Q: My target is a type II toxin-antitoxin system toxin of the RelE/ParE family, from an unclassified Sphingomonas: MRKLRLSAVASADLRDIRQHSKTIFGAKVALDYMNGFRSVFGLLRERPLAGTVEEGLGQEVRKFSYRSHAVYYRFEDDVIDVIRILHHAQNARAQIGARQ

My starting binder is a nanobody of 125 residues: QVQLQESGGGLVQAGGSLRLSCAASGHTGRINIMGWFRQAPGKEREFVGAIAWQLGDTSYADSVKDRFTISRDNAKNTVYLEMNNLKPEDTAVYYCAASESYYDDRGNEEDYDYWGQGTQVTVSS

Modelled complex:
């Protein structure tokens, strides 16, 4: 099975999503939502090209949507590097930067 | 650049309980998985259990399932192994390990980047 790594910022994104979900919807709903990210990460390890290429976000950045959020990642050398996990309302270009 | 320090090992009677701690320091933001392994005398090191740092989900070896519980304290960058209903077969040096990668299958020690020094657990009959 392929390695999947979360950047420090992506790990913080997950922590923030968990805390926000817990605060607004309660612990049970937050846990369920976070378990869905585990399923997404498993899918990406099996199908690393499942996300769509996002040309404006730098070299080989892919996006995979999950409910209200999107996982932004690269796939290189058989490793999936998760760059950010952003809410659909957030500006991905501003949050990730233009890496041309 | 991550250091791991185990504590809480010792001698306990069969049927007893013990709680191990693993404190992480350094660049702990790199950690995605924290795991526990153990090595009994004359045997290979074996997986005990692991926790995903941000998501909190756990996995366990079949031999310890329902007896051991892994939890975390994010504020202290610490992971705990709570061992209940201990058996003489649980006697081993217990190692904390950390991976910068996220895995669903967490039992492959080659996937772990950082290791603690180990703490001895001895379960007497």
């Amino acid at each position: 099975m392929r390695k999947l790594r979360l950047s420090a910022v992506a790990s913080a994104d997950l922590r923030d999503i968990r805390q926000h979900s817990k605060t607004i919807f309660g612990a049970k709903v937050a846990l369920d939502y976070m378990n869905g990210f585990r399923s997404v990460f498993g899918l990406l390890r099996e199908r690393p090209l499942a996300g769509t290429v996002e040309e404006g976000l730098g070299q080989e950045v892919r996006k995979f949507s999950y409910r209200s959020h999107a996982v932004y990642y690269r796939f290189e050398d058989d490793v999936i590097d998760v760059i950010r996990i952003l809410h659909h309302a957030q500006n991905a270009r501003a949050q990730i930067g233009a890496r041309q | 650049q991550v250091q791991l320090q185990e504590s809480g090992g010792g001698l306990v009677q069969a049927g007893g309980s013990l709680r191990l701690s693993c404190a992480a320091s350094g660049h702990t933001g790199r950690i995605n998985i924290m795991g526990w392994f153990r090595q009994a005398p004359g045997k290979e090191r074996e997986f005990v259990g692991a926790i995903a740092w941000q998501l909190g989900d756990t996995s366990y070896a079949d031999s310890v399932k329902d007896r051991f519980t892994i939890s975390r304290d994010n504020a202290k960058n610490t992971v705990y192994l709570e061992m209940n209903n201990l058996k003489p077969e649980d006697t081993a040096v217990y190692y904390c390990a950390a991976s910068e990668s996220y895995y669903d299958d967490r039992g492959n020690e080659e996937d772990y980047d950082y290791w603690g020094q180990g703490t001895q657990v001895t379960v007497s009959s």

How does it sit?

A: Every structure and outcome here comes from computed predictions, with nothing measured. Numbering is sequential along each chain, without an antibody scheme.

In the binder's CDR2 loop, Q54 rests against target L14 and R15, L55 against target L14, M34, R38 and F41, and D57 against target R38, all on helices. In CDR3, Y102 and Y103 meet target strand residues L4 and K3 respectively, and D104 forms a salt bridge with target R45. Binder N32 hydrogen-bonds to target S11, while framework R72 lies near the like charge of target R18.

Q: How does Q54->L with D57->Q and D104->K look for binding?

A: Poor; predicted binding deteriorates, so the start remains the incumbent, the best design so far. The variant cannot be placed reliably. Lysine at 104 may repel target R45, which aspartate attracted, but the swaps cannot be judged separately.

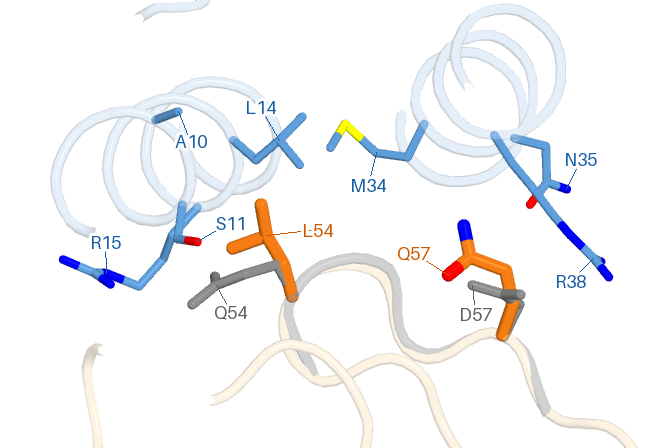
Q54->L and D57->Q are overlaid on the earlier pose near target L14, R15 and R38, with old side chains gray, new ones orange and target residues blue. Each close-up shows one of several predicted models, with close polar atoms joined by dashes; only those that persist from model to model count as bonds in the text.

Q: True or false: Q54->M alone changes binding very little.

A: False; modelled binding weakens, and the swap is dropped. Glutamine lay against target L14 and R15, but the variant has no dependable pose to explain the decline.

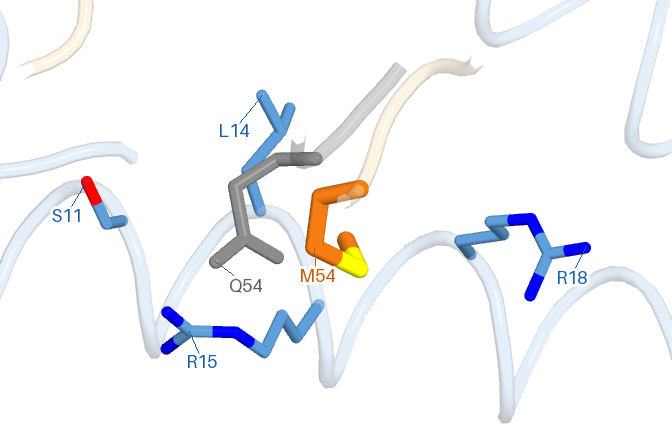
Q54->M is shown with target S11, L14, R15 and R18.

Q: After R30->D, how well does the nanobody bind?

A: Probably less well, by the prediction, so R30 stays. This CDR1 arginine had no steady target contact and the variant's placement is uncertain, leaving the result unexplained.

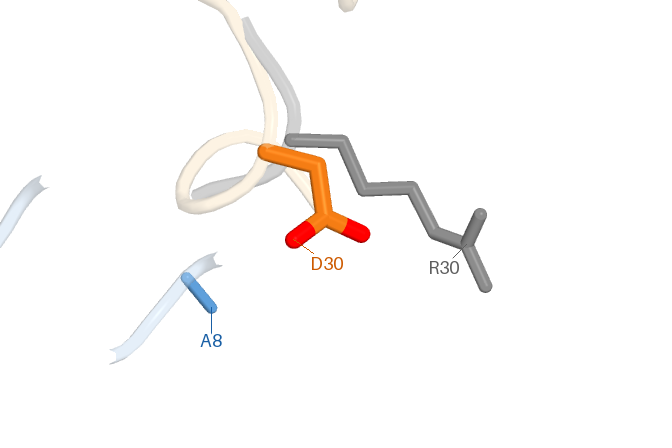
R30->D is overlaid on the earlier pose, with target A8.

Q: Where does the R106->E variant land relative to the incumbent?

A: Below it in predicted binding, so it is set aside. Binder R106 had no stable partner, and no clear pose emerges. Adding negative charge is apparently not enough, even against this arginine-rich surface.

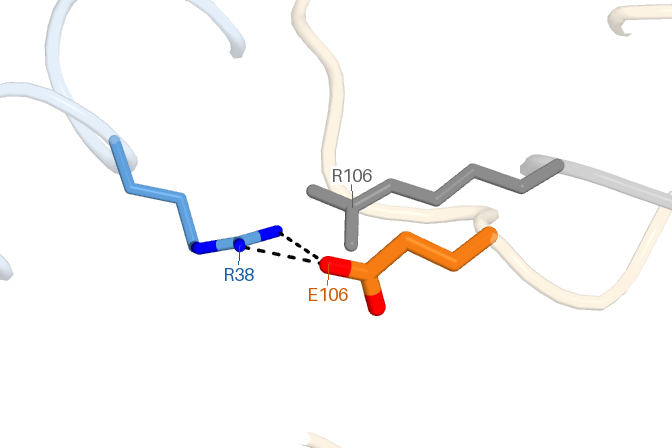
R106->E is shown with target R38.

Q: Before I order Q54->M, S101->R, D104->W and N108->D together, do they hurt binding?

A: No, they are predicted to help, and this variant becomes the incumbent. Binder W104 lies against target L4, R38, F41, G42 and R45, and forms a backbone hydrogen bond with L4. Its broad ring plausibly covers nonpolar surface that aspartate could not, while binder D105 takes over the salt bridge to target R45.

Two previously idle binder positions join in. D108 pairs with target K3, and R101 bonds to the target's L6 backbone and bridges to its D81, despite touching its positive R5. Binder M54 contacts target R15 and R18 instead of L14 and R15, and binder Y102 leaves target L4. No single swap can claim the gain.

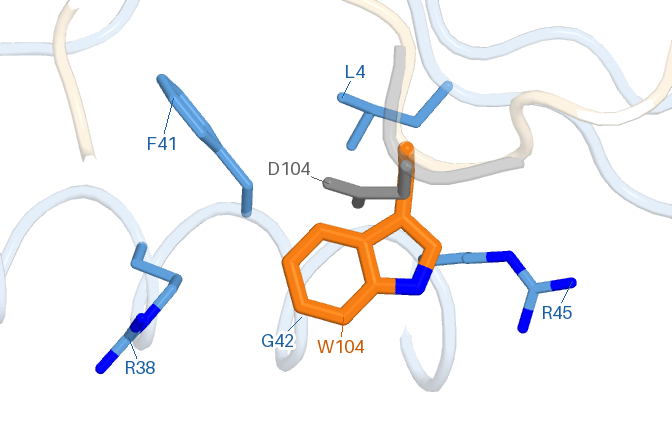
D104->W is shown in the new pose among target L4, R38, F41, G42 and R45.

Q: How do R30->S, D57->T, W104->D and D108->N look together?

A: Very poor; predicted binding falls sharply, and the incumbent stands. No trustworthy pose remains. Removing the tryptophan ring and the charges suited to target K3 and R38 could each contribute.

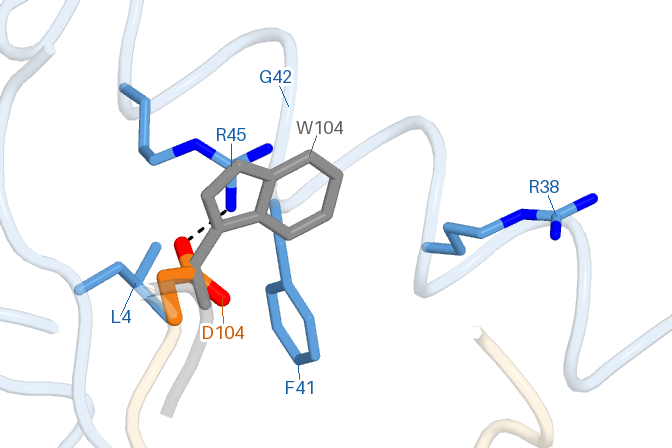
W104->D is shown with target L4, R38, F41, G42 and R45.

Q: True or false: combining N32->D, R101->F and Y102->A makes little difference.

A: False; computed binding is far worse, and none is kept. Binder N32 only grazed the target, but R101 and Y102 both bonded to the target's L6 backbone, with the tyrosine against its L6 and F41. Losing those side chains may loosen CDR3, though the variant has no reliable placement to show it.

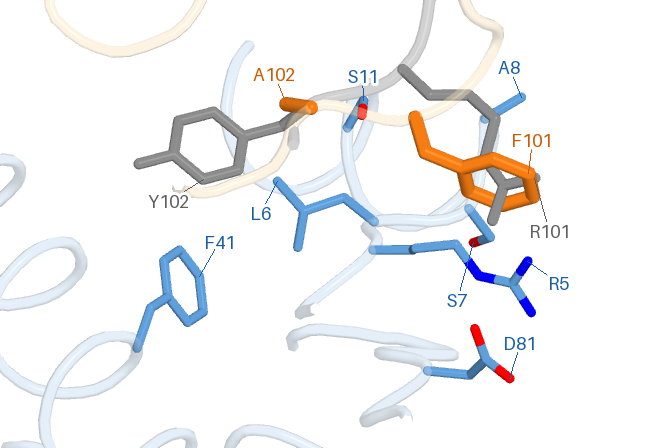
R101->F and Y102->A are shown with target R5, L6, F41 and D81.

Q: After Y103->F, how well does it bind?

A: Probably better, according to the prediction, and F103 joins the incumbent. Tyrosine touched target K3 and R5; phenylalanine keeps only R5, while binder M54 gains target L14. The hydroxyl seems dispensable, though the contacts do not clearly explain the benefit.

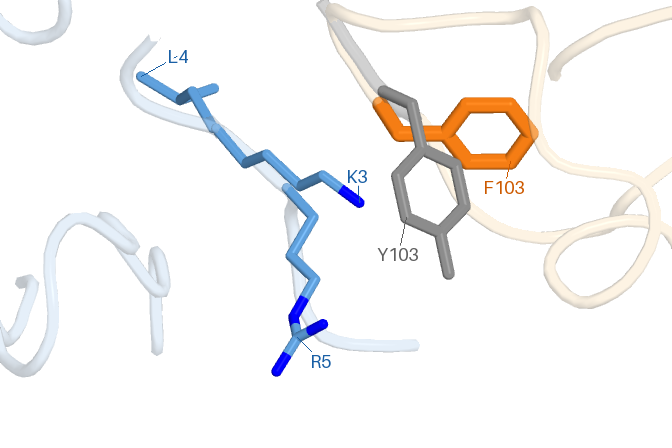
Y103->F is shown beside target K3, L4 and R5.

Q: Where does a variant with G29->L, D57->S, E100->D and D105->K land?

A: Far below the incumbent in modelled binding, so it is discarded. Binder G29 and E100 hardly reached the target, whereas D57 and D105 formed salt bridges with target R38 and R45. Removing both acids and putting lysine near R45 is a plausible cause, but the new arrangement is uncertain.

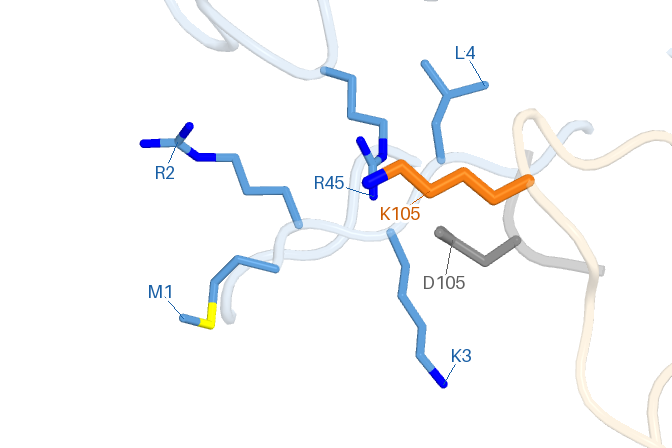
D105->K is overlaid on the earlier pose near target K3, L4 and R45.

Q: Before I order M54->Q, R101->S and F103->Y together, does binding suffer?

A: Yes, heavily in the prediction, so the incumbent stays. The pose shifts: binder Q54 keeps target R15 but loses L14 and R18, and S101 merely brushes target L6, where arginine reached from R5 to A8. Binder Y103 still meets target R5, while Y102 loses a backbone hydrogen bond to target S11. The blame may be shared.

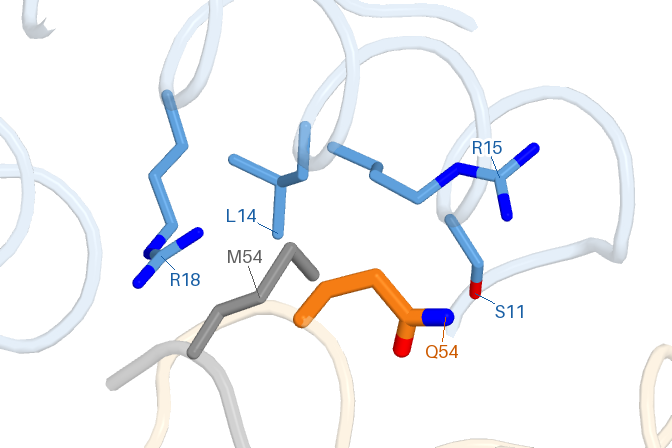
M54->Q is shown with target S11, L14, R15 and R18.

Q: How do A52->S, W53->F and L55->F look for binding?

A: Promising: predicted binding improves, and all three enter the incumbent. Binder position 52 still has no steady contact, but F53 gains a backbone hydrogen bond to target R18. F55 covers target L14, M34, R38 and F41 as leucine did, without leucine's backbone bond to R38. Binder M54 also reaches target M34, and binder R30 nears the like charge of target R15. CDR2 may fit the helices better overall, but no swap is isolated.

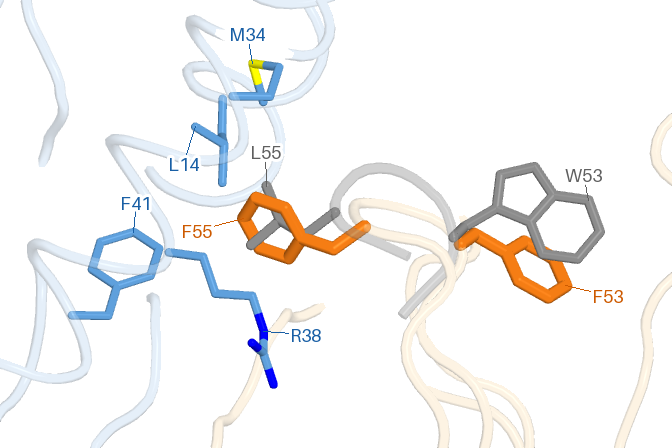
L55->F and W53->F are shown with target L14, M34, R38 and F41.

Q: True or false: F55->P changes binding very little.

A: True, as predicted here, and the incumbent keeps F55. Proline leaves phenylalanine's patch for target L31. Binder F53 trades its hydrogen bond for packing against target L14, R15 and R18, while M54 loses target L14 and R15. The loop seems to compensate by rearranging.

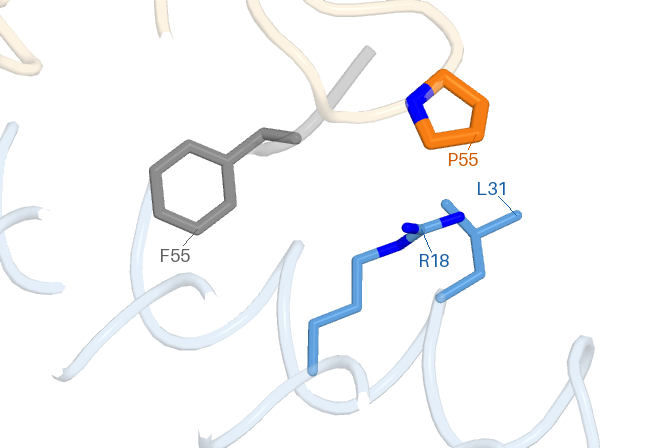
F55->P is shown in the new pose with target R18 and L31.

Q: After D57->E, how well does it bind?

A: It is expected to bind about as well as before, so D57 stays. Both acids lie against target R38 and form a salt bridge with it, suggesting that the extra length matters little.

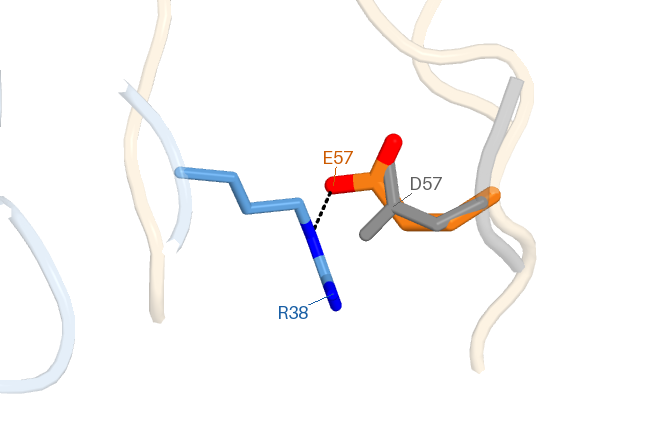
D57->E is shown beside target R38.

Q: Where does the variant with G29->A, N32->S, F103->E and D108->T land?

A: Below the incumbent in computed binding, and it is not kept. Binder A29 still only grazes target R15, to which S32 and the E100 backbone gain hydrogen bonds, and E103 retains contact with target R5. However, T108 loses the salt bridge to target K3, and binder F53 its bond to target R18. Those losses, or the missing ring at 103, may outweigh the gains.

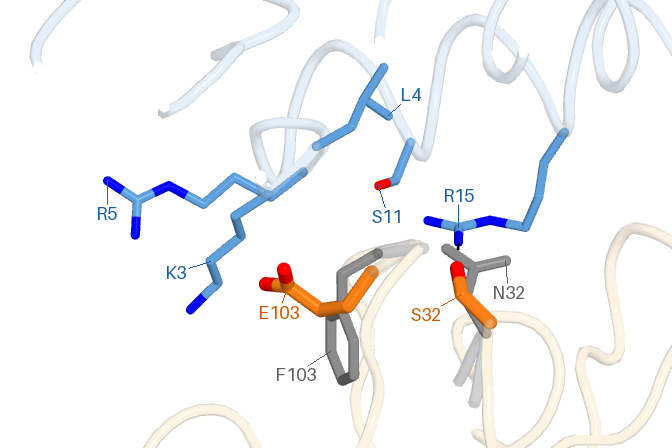
F103->E and N32->S are shown with target K3, R5, S11 and R15.

Q: Before I put Y102->T on the order sheet, does it hurt binding?

A: Yes, predicted binding suffers greatly, so Y102 stays. Threonine preserves the contacts with target L6 and S11 and adds a hydrogen bond to S11, but no longer reaches target F41. CDR2 also loses contacts with target R18, R38 and F41, although binder R101 gains target D81 and W104 gains target L6. The tyrosine ring probably helps seat both loops by spanning strand and helix.

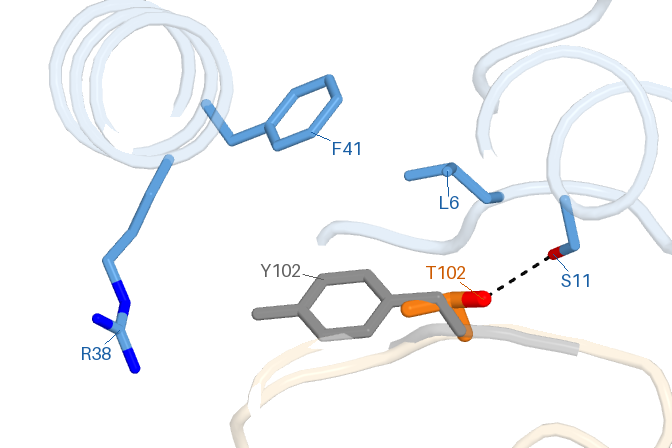
Y102->T is shown with target L6, S11, R38 and F41.

Q: True or false: R101->S alone changes binding very little.

A: False; modelled binding drops steeply, and R101 is retained. Arginine lay along target S7 and A8, whereas serine scarcely reaches target L6 and S11. The long side chain's packing seems worth more than any repulsion from target R5.

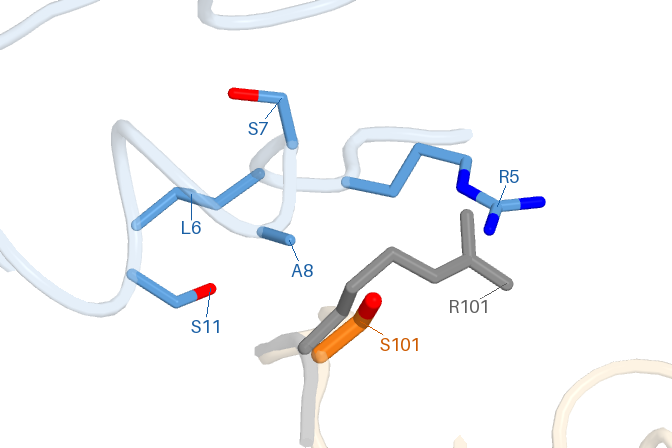
R101->S is shown with target R5, L6, S7, A8 and S11.

Q: After D57->Q, R101->I, F103->A and D105->N, how well does it bind?

A: Much less well, by the prediction, and the incumbent holds. The swaps remove the charges paired with target R38 and R45 and shorten side chains that met target R5, S7 and A8. Any of these could matter, and there is no credible pose to inspect.

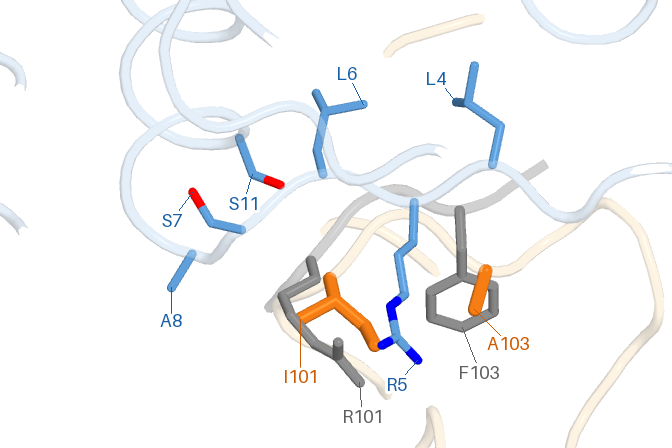
R101->I and F103->A are overlaid on the earlier pose near target R5, S7 and A8.

Q: Which design is best overall?

A: The one carrying A52->S, W53->F, Q54->M, L55->F, S101->R, Y103->F, D104->W and N108->D. It is predicted to bind far better than the start, with a confidently modelled interface: QVQLQESGGGLVQAGGSLRLSCAASGHTGRINIMGWFRQAPGKEREFVGAISFMFGDTSYADSVKDRFTISRDNAKNTVYLEMNNLKPEDTAVYYCAASERYFWDRGDEEDYDYWGQGTQVTVSS

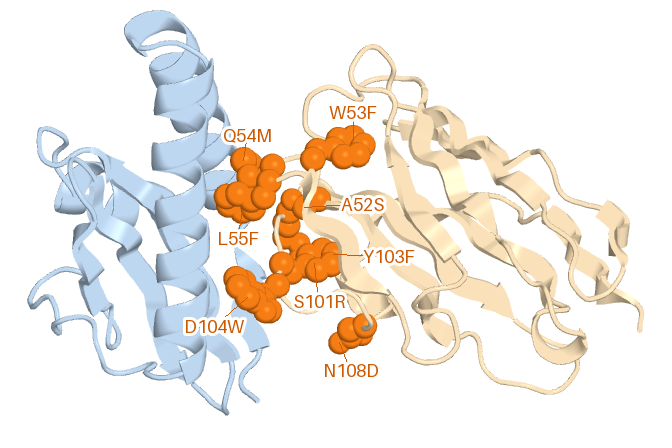
The whole final complex shows the target in pale blue, the binder in pale orange and side chains that differ from the start as orange spheres.

Q: What does this target want from a binder?

A: The predictions favor a CDR3 whose backbone pairs with target L4 and L6 and whose large side chains cover the neighboring surface. Single swaps support a long arginine at binder 101, an aromatic ring at 102 reaching target F41, and phenylalanine over tyrosine at 103. Binder W104 makes broad contact, though its support comes only from combined swaps.

They also favor acids placed opposite the target's positive residues: D or E at binder 57 for R38, D105 for R45, D108 for K3, and D111 for K3 and R5. In CDR2, nonpolar M54 and F55 suit the patch around target L14 and M34, but context matters: methionine alone sets the starting design back, and proline is tolerated at 55.

The predictions argue against shrinking binder 101 or 102, stripping out the paired acids, or adding negative charge where no partner is in reach.